Scientist: The target is an archaeal ribose-5-phosphate isomerase A: MKTEGGTDAAKRRAGERAAEEVEGGDVVGLGTGSTTAYAIEAIGEAVANGLEVQGIPTSFQSRQLALEVGIPLTTLEAVDTVDLAIDGADQVVDDPDSSAHGALIKGGGAAHTREKLVDAAAERFVVVADPSKLADRLERSVPLEVLPDAHTVVADRIRDLGGEPTLREAANKDGPVVTDNGNLVLDCEFGPIDDPDELAAVLSSVPGVVEHGLFVDLADVTYVGTDDNVAIREY

The starting minibinder is: HVPDYAERLAAFQALLDEYGAAMYRVIKEENGYTDDDPDEIMEDVSTEVYNGVMSASDEDLAELLRMQRNGIDDIAEFLRILRR

Here is the predicted structure of the unmutated complex.
């Protein structure tokens, strides 16, 4: 990852601040994305200086970076608890008067199922962001991981909910993306989401949906890095 | 013995877990990817490996699994067999 002007500095500040929460003996969920990458690098430096931790990666990117920086890895099934998870977001609701405050969308890559498993298992889930991720309402597309046989039925249900589903296509291949679980991805546009808790519950109830990119009632804090400080959002 | 869907799915997942980084490097180079979105590239890798494992003849799958058990030294050759 290259470090460039103000946006990279903001991401580094958020990531480094989140890494300060890691304590010796922790099992740490290692999230995905460029902002989280700075946290993983900071944890790796701490490990090189004697910090004893184990990491659980959420994606190919986070696994490769963790190996590169020397964080010992483990798996969800090998541990009793996940003490802390650090992860990024595509959007985070920033409205203290909203019941949706701290809800987020994740899933630019097809890793959102594994991310949610790790982030939800953590006793503390720390989000890292720059100000561009903050929004009054979630409005980015919501990815759904769907069983292959169910993708058309699920797409019809999404249309009935007022959404616009698009089957995710592989970048350089004809045909749809297949996740590391052997499933397909529907990218669903709902426009501004007034009640993400309600939408998440409905999406989770649709037969054929394995998981989706709405993370509601999961985050404990967001560290928002700016060019000169870190703002804190607690939930 | 003819591997069923569940065995092929498990083989696919094990291949990604063990050789995903090496296959990523070879496929990235072959396709000339110039952006640095590794998770988007990895979506292409998982898609290609899945399709190859699921569509492989029983003979080709047996060879791929033998190569995996013995340690894959030549990822390009492995991918060539996968793509048959």

Colleague: All structures and binding effects here are computed predictions, not measurements.

Scientist: Does predicted binding survive the binder edits D39S+E43Y+D44H intact?

Colleague: No, it weakens. In the binder's second helix, E43 forms a salt bridge with target R168, and D44 hydrogen-bonds to the backbone of target A171 and N172. Removing these carboxylates may cost both anchors, though the candidate cannot be placed reliably enough to tell.

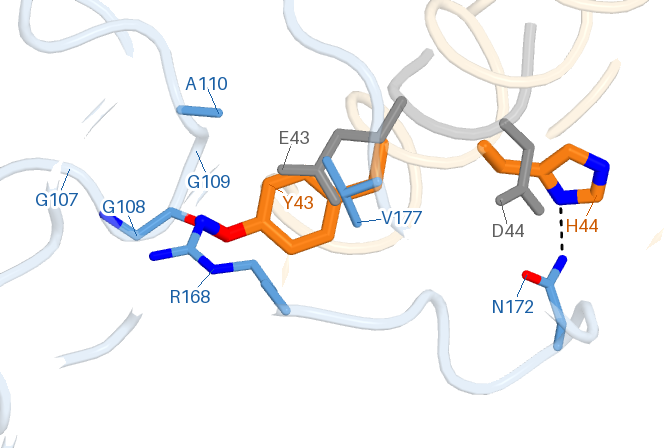
E43Y+D44H, with old side chains in gray, new ones in orange, and target residues, including A110, R168 and N172, in blue. Here and below, any dashes link polar atoms that lie close in one sampled model; some don't hold up in repeat predictions, and the text doesn't count them.

Scientist: Does N31Q+D39Q+Y50I gain or lose affinity compared with the incumbent, our best design so far?

Colleague: It loses a great deal of predicted affinity. Binder N31 and D39 only graze the target, whereas Y50 rests against target V178 and G182. Isoleucine may not replace that broad ring, but the new arrangement is uncertain.

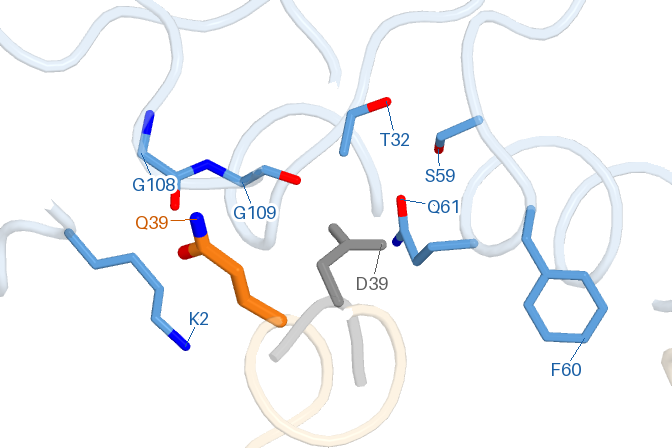
D39Q beside target F60, Q61, G108 and G109.

Scientist: Does D44E+T47A+R66A retain, exceed or fall short of the incumbent's binding?

Colleague: It is predicted to fall far short. Binder T47 hydrogen-bonds to the backbone of target V178, and alanine lacks its hydroxyl. Lengthening binder D44 could also disturb its backbone bonds, while R66 has no lasting contact to lose. No dependable structure emerges to distinguish these possibilities.

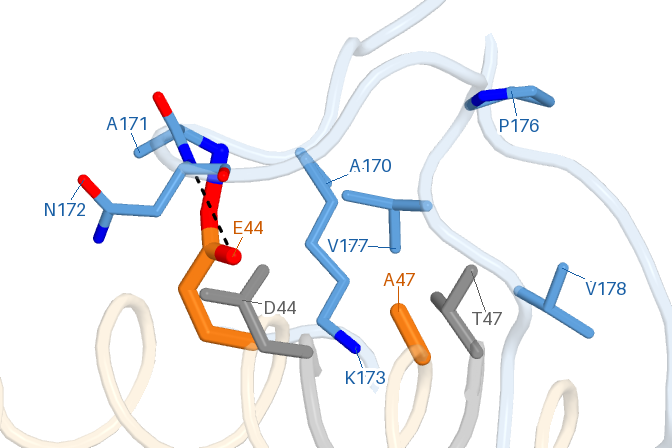
D44E+T47A near target A171, N172 and V178.

Scientist: Does L9Y+E48L+Y50R impair binding?

Colleague: Yes, modelled binding is severely impaired. Leucine cannot keep binder E48's salt bridge to target K173, and arginine replaces the ring lying against target V178. Binder L9 only skims target N181 and G182. The lost charge and ring are plausible causes, although the candidate's placement is unresolved.

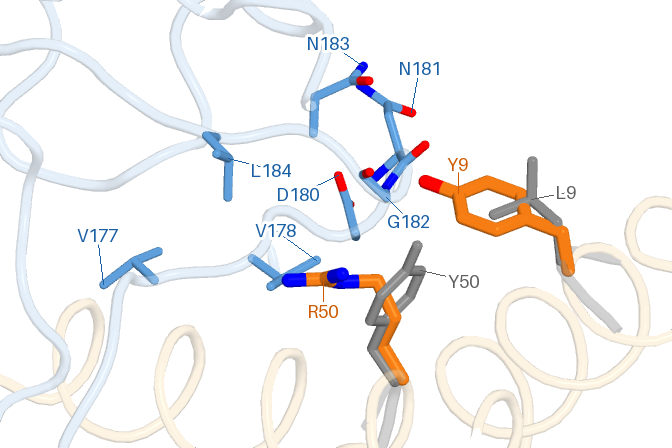
L9Y+Y50R laid onto the incumbent's pose, near target V178, N181 and G182.

Scientist: Does P38A+D39K+T47Y+Y50E improve binding, or is it a liability?

Colleague: It's a major predicted liability. Binder T47 and Y50, which both engage target V178, are replaced, D39 reverses charge, and P38 changes beside target Q61. Without a trustworthy docking geometry, no single edit can be blamed.

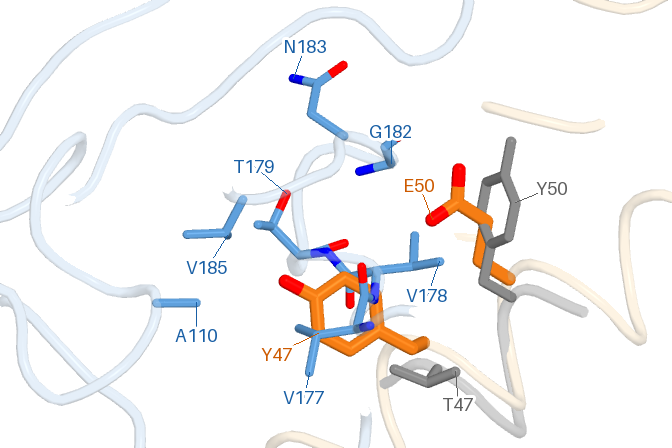
T47Y+Y50E laid onto the incumbent's pose, near target V177, V178 and G182.

Scientist: Does binding survive P3F+Q13R+P38A intact?

Colleague: Yes, and it is predicted to improve greatly, so this candidate becomes the incumbent. Binder position 3 makes no steady contact either way, A38 touches target Q61 less than proline does, and R13 approaches the like charge of target R114. Those contacts don't explain the gain. The binder shifts, however, bringing its first-helix residues L16, A21 and Y24 against target F60, Q64 and Q61, respectively. That may outweigh binder Y33 losing target N172.

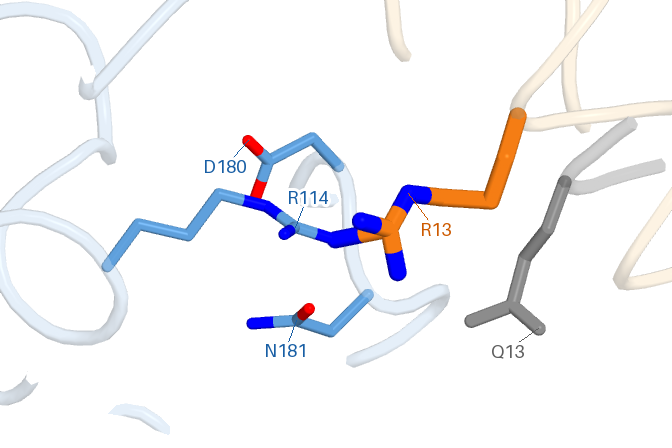
Q13R beside target R114, D180 and N181.

Scientist: Does F12H+Y24V+V45R gain or lose affinity against the new incumbent?

Colleague: It loses heavily in predicted affinity. Binder H12 keeps the contact with target D180, but R45 leaves target F60 and merely brushes target N172. As the binder shifts, its position 24 trades target Q61, Q64 and E68 for F60. A charge probably suits that aromatic patch poorly, and losing the tyrosine may add to the cost.

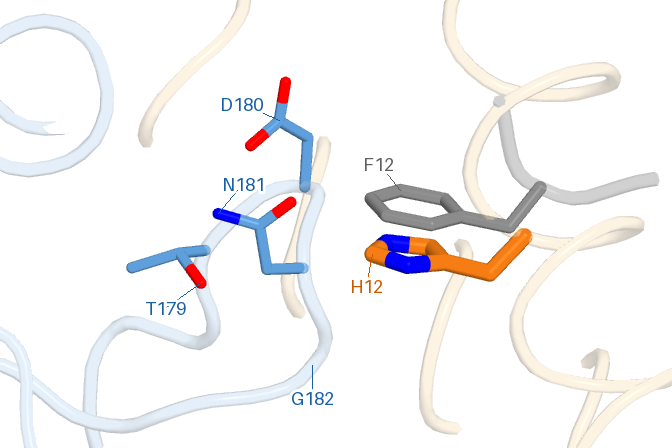
F12H near target T179, D180 and N181.

Scientist: Does R13I+L16M+N31R+E43N retain, exceed or fall short of the incumbent's binding?

Colleague: It falls far short in the prediction. Neutral asparagine cannot reproduce binder E43's salt bridge with target R168, and binder L16's fit against target F60 and D180 may suffer too. The new contacts cannot be established.

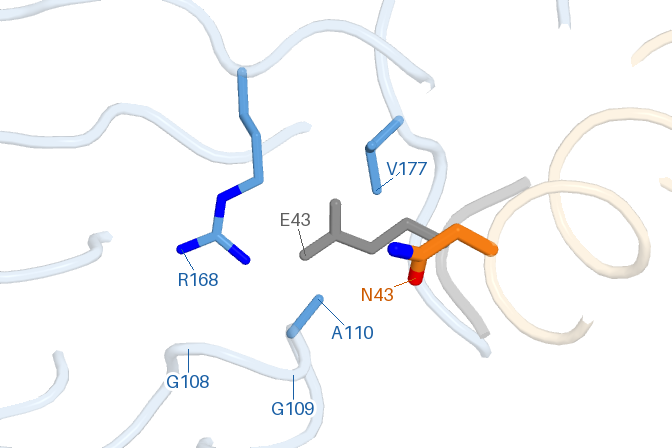
E43N near target G109, R168 and V177.

Scientist: Does E18R+D35N+E43D impair binding?

Colleague: No, it improves predicted binding, and all three edits carry forward. The shorter binder D43 keeps the salt bridge to target R168 and moves its backbone hydrogen bond from target G109 to A110. Binder R18 makes no steady contact, and N35 gives up bonds to target K11 and S34. Meanwhile binder R13 and Y33 gain hydrogen bonds to target N181 and N172, which may compensate.

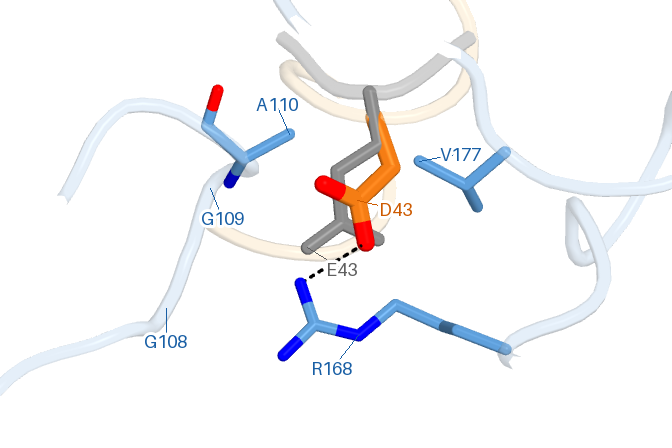
E43D near target G109, A110 and R168.

Scientist: Does E30D+D39Q+E40W+T47M improve binding, or is it a liability?

Colleague: It's a serious liability, as computed. Binder W40 loses the salt bridge to target K2, and M47 loses the bond to target V178's backbone, lying instead against target A170, K173 and P176 as the binder moves. These losses seem to outweigh binder Q39's new bond to target G109. Binder position 30 stays out of contact.

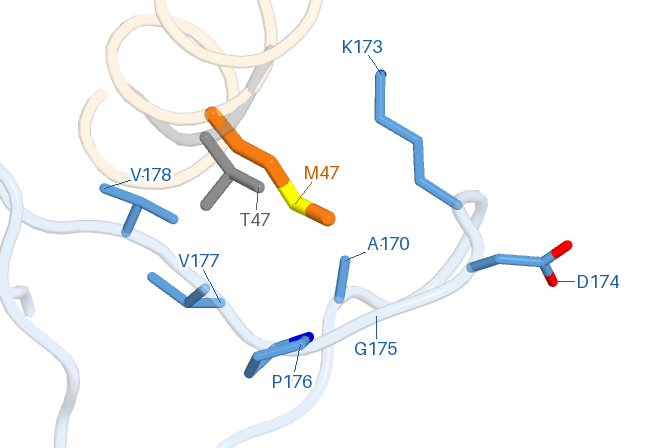
T47M among target A170, K173, P176 and V178.

Scientist: Does binding survive L16F+N31D+V45F intact?

Colleague: No, it is expected to weaken sharply. Binder L16 and V45 both touch target F60, so two added rings could crowd it, while D31 introduces a charge near target N172. This remains conjecture, because no reliable bound arrangement appears.

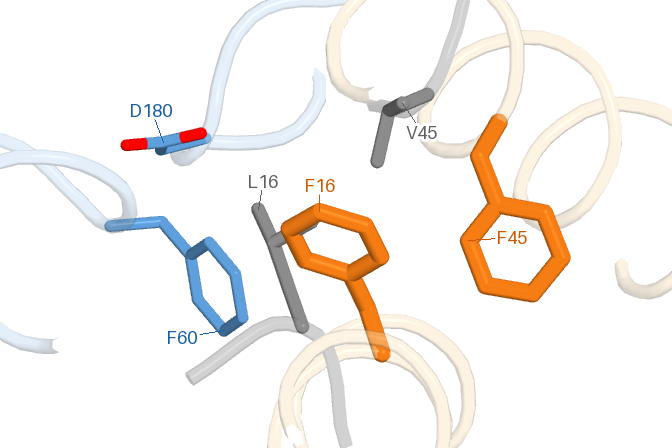
L16F+V45F with target F60 and D180.

Scientist: Does F12Y+Y33V+D43E gain or lose affinity?

Colleague: Neither; predicted affinity is about the same, and the incumbent stays. Binder Y12 adds a hydrogen bond to target T179's backbone, while V33 loses one to target N172. Binder E43 still pairs with target R168, suggesting that either acid can serve there.

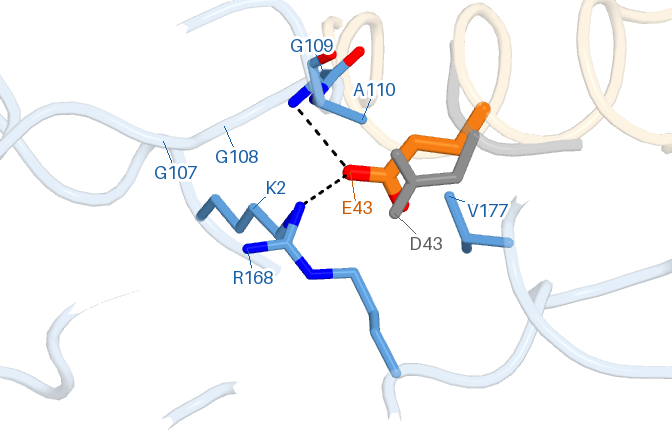
D43E near target G109, A110 and R168.

Scientist: Does E30D+D44S+Y50I retain, exceed or fall short of the incumbent's binding?

Colleague: Its modelled binding falls far short. In a shifted complex, binder S44 bonds to target N172 instead of engaging target A171 and K173, and I50 keeps target V178 but loses G182. Binder position 30 again makes no steady contact, so the two smaller interface side chains are the likelier causes.

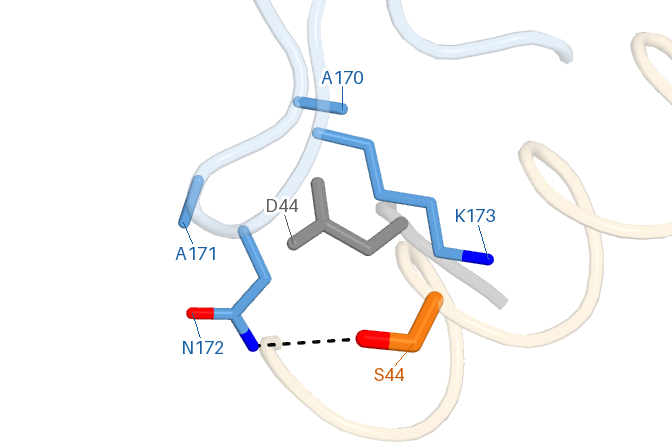
D44S beside target A171, N172 and K173.

Scientist: Does F12Y+D39E+T47A impair binding?

Colleague: Yes, predicted binding is badly impaired. Binder Y12 bonds to the backbone of target V178 and T179, and E39 stays near the like charge of target D90. Binder A47 loses both the contact with target V177 and the bond to target V178. Since F12Y also appears in a neutral candidate, I suspect T47A, though it isn't isolated.

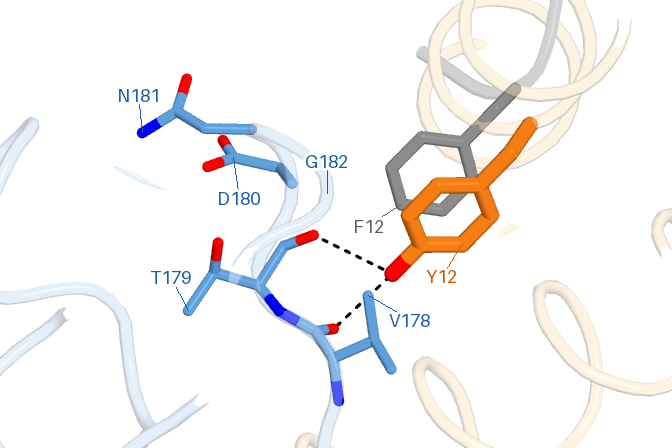
F12Y near target V178, T179 and D180.

Scientist: Does Y24W+D36N+D43L improve binding, or is it a liability?

Colleague: It's a predicted liability. Binder W24 preserves contact with target F60 and Q61, and N36 loses only a glancing touch on target K2. Binder L43 occupies the acid's site without its bonds to target R168 and A110, which suggests that filling the space is not enough.

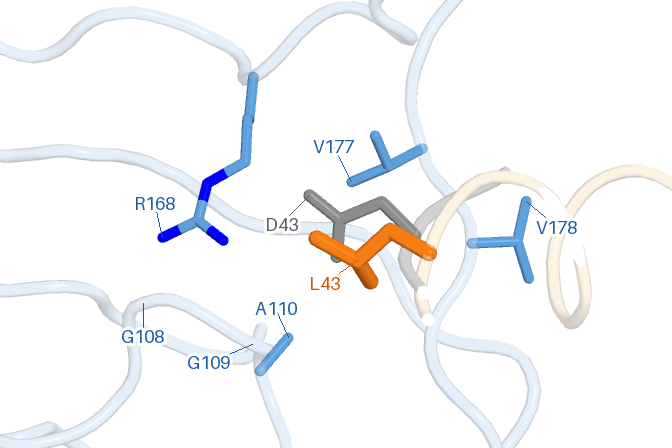
D43L among target G109, A110, R168 and V177.

Scientist: Does binding survive L9K+Y24H+D36A intact?

Colleague: No, computed binding weakens greatly. Binder L9 and D36 are peripheral, whereas Y24 lies against target F60 and Q61. A smaller, more polar histidine might cover that patch poorly, but without a credible bound structure the cause stays open.

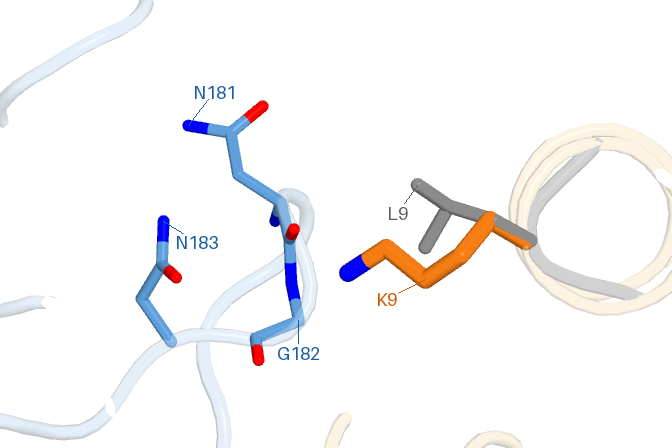
L9K laid onto the incumbent's pose, near target N181, G182 and N183.

Scientist: Does F12M+I41V+M42N+Q68A gain or lose affinity?

Colleague: It gains predicted affinity and becomes the incumbent. Where binder M42 simply nestles among target T32, F60, Q61 and G109, N42 hydrogen-bonds to the backbone of F60 and Q61. Binder A21 also gains contact with target R63, and Y24 and R25 with target Q64. Binder M12 loosens contact with target D180, while V41 and A68 remain off the interface. The amide's bonds plausibly help, but the four edits arrive together.

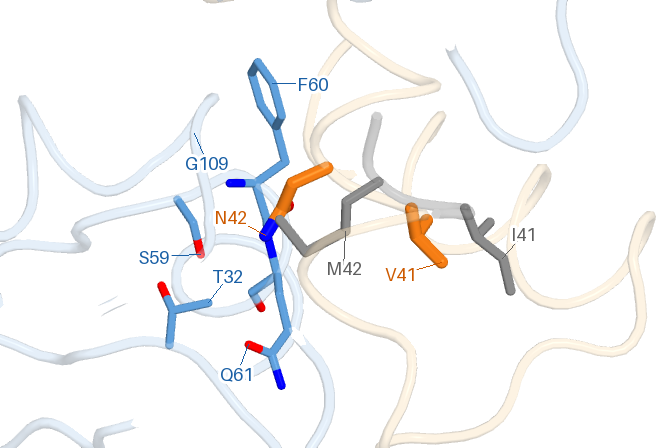
I41V+M42N with target T32, F60 and Q61.

Scientist: Which design is best overall?

Colleague: This incumbent, which is predicted to bind far better than the start. It carries P3F+F12M+Q13R+E18R+D35N+P38A+I41V+M42N+E43D+Q68A.

Its sequence is: HVFDYAERLAAMRALLDRYGAAMYRVIKEENGYTNDDADEVNDDVSTEVYNGVMSASDEDLAELLRMARNGIDDIAEFLRILRR

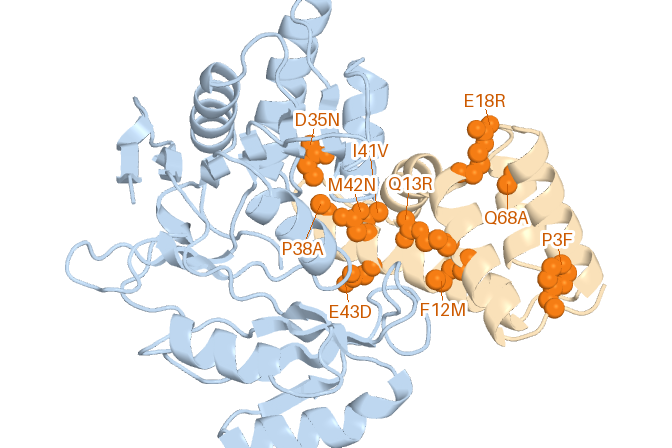
The final complex, with the target pale blue, the binder pale orange, and side chains that differ from the start as orange spheres.

Scientist: What does this target want from a binder?

Colleague: The predictions favor a second helix whose polar side chains meet the target's exposed backbone and positive charges. That means an acid at binder position 43 for target R168, N42 for the backbone of target F60 and Q61, S46 and T47 for the backbone of target V178, and D44 and E48 beside target K173. Around these, they favor aliphatic binder L16 and V45 against target F60, a large aromatic at binder position 24 over target F60 and Q61, and binder Y50 against target V178.

They disfavor removing the binder's acid at 43, hydroxyl at 47 or ring at 50, and putting bulk or charge at 45. Every candidate combines several edits, so these preferences are inferences about individual positions.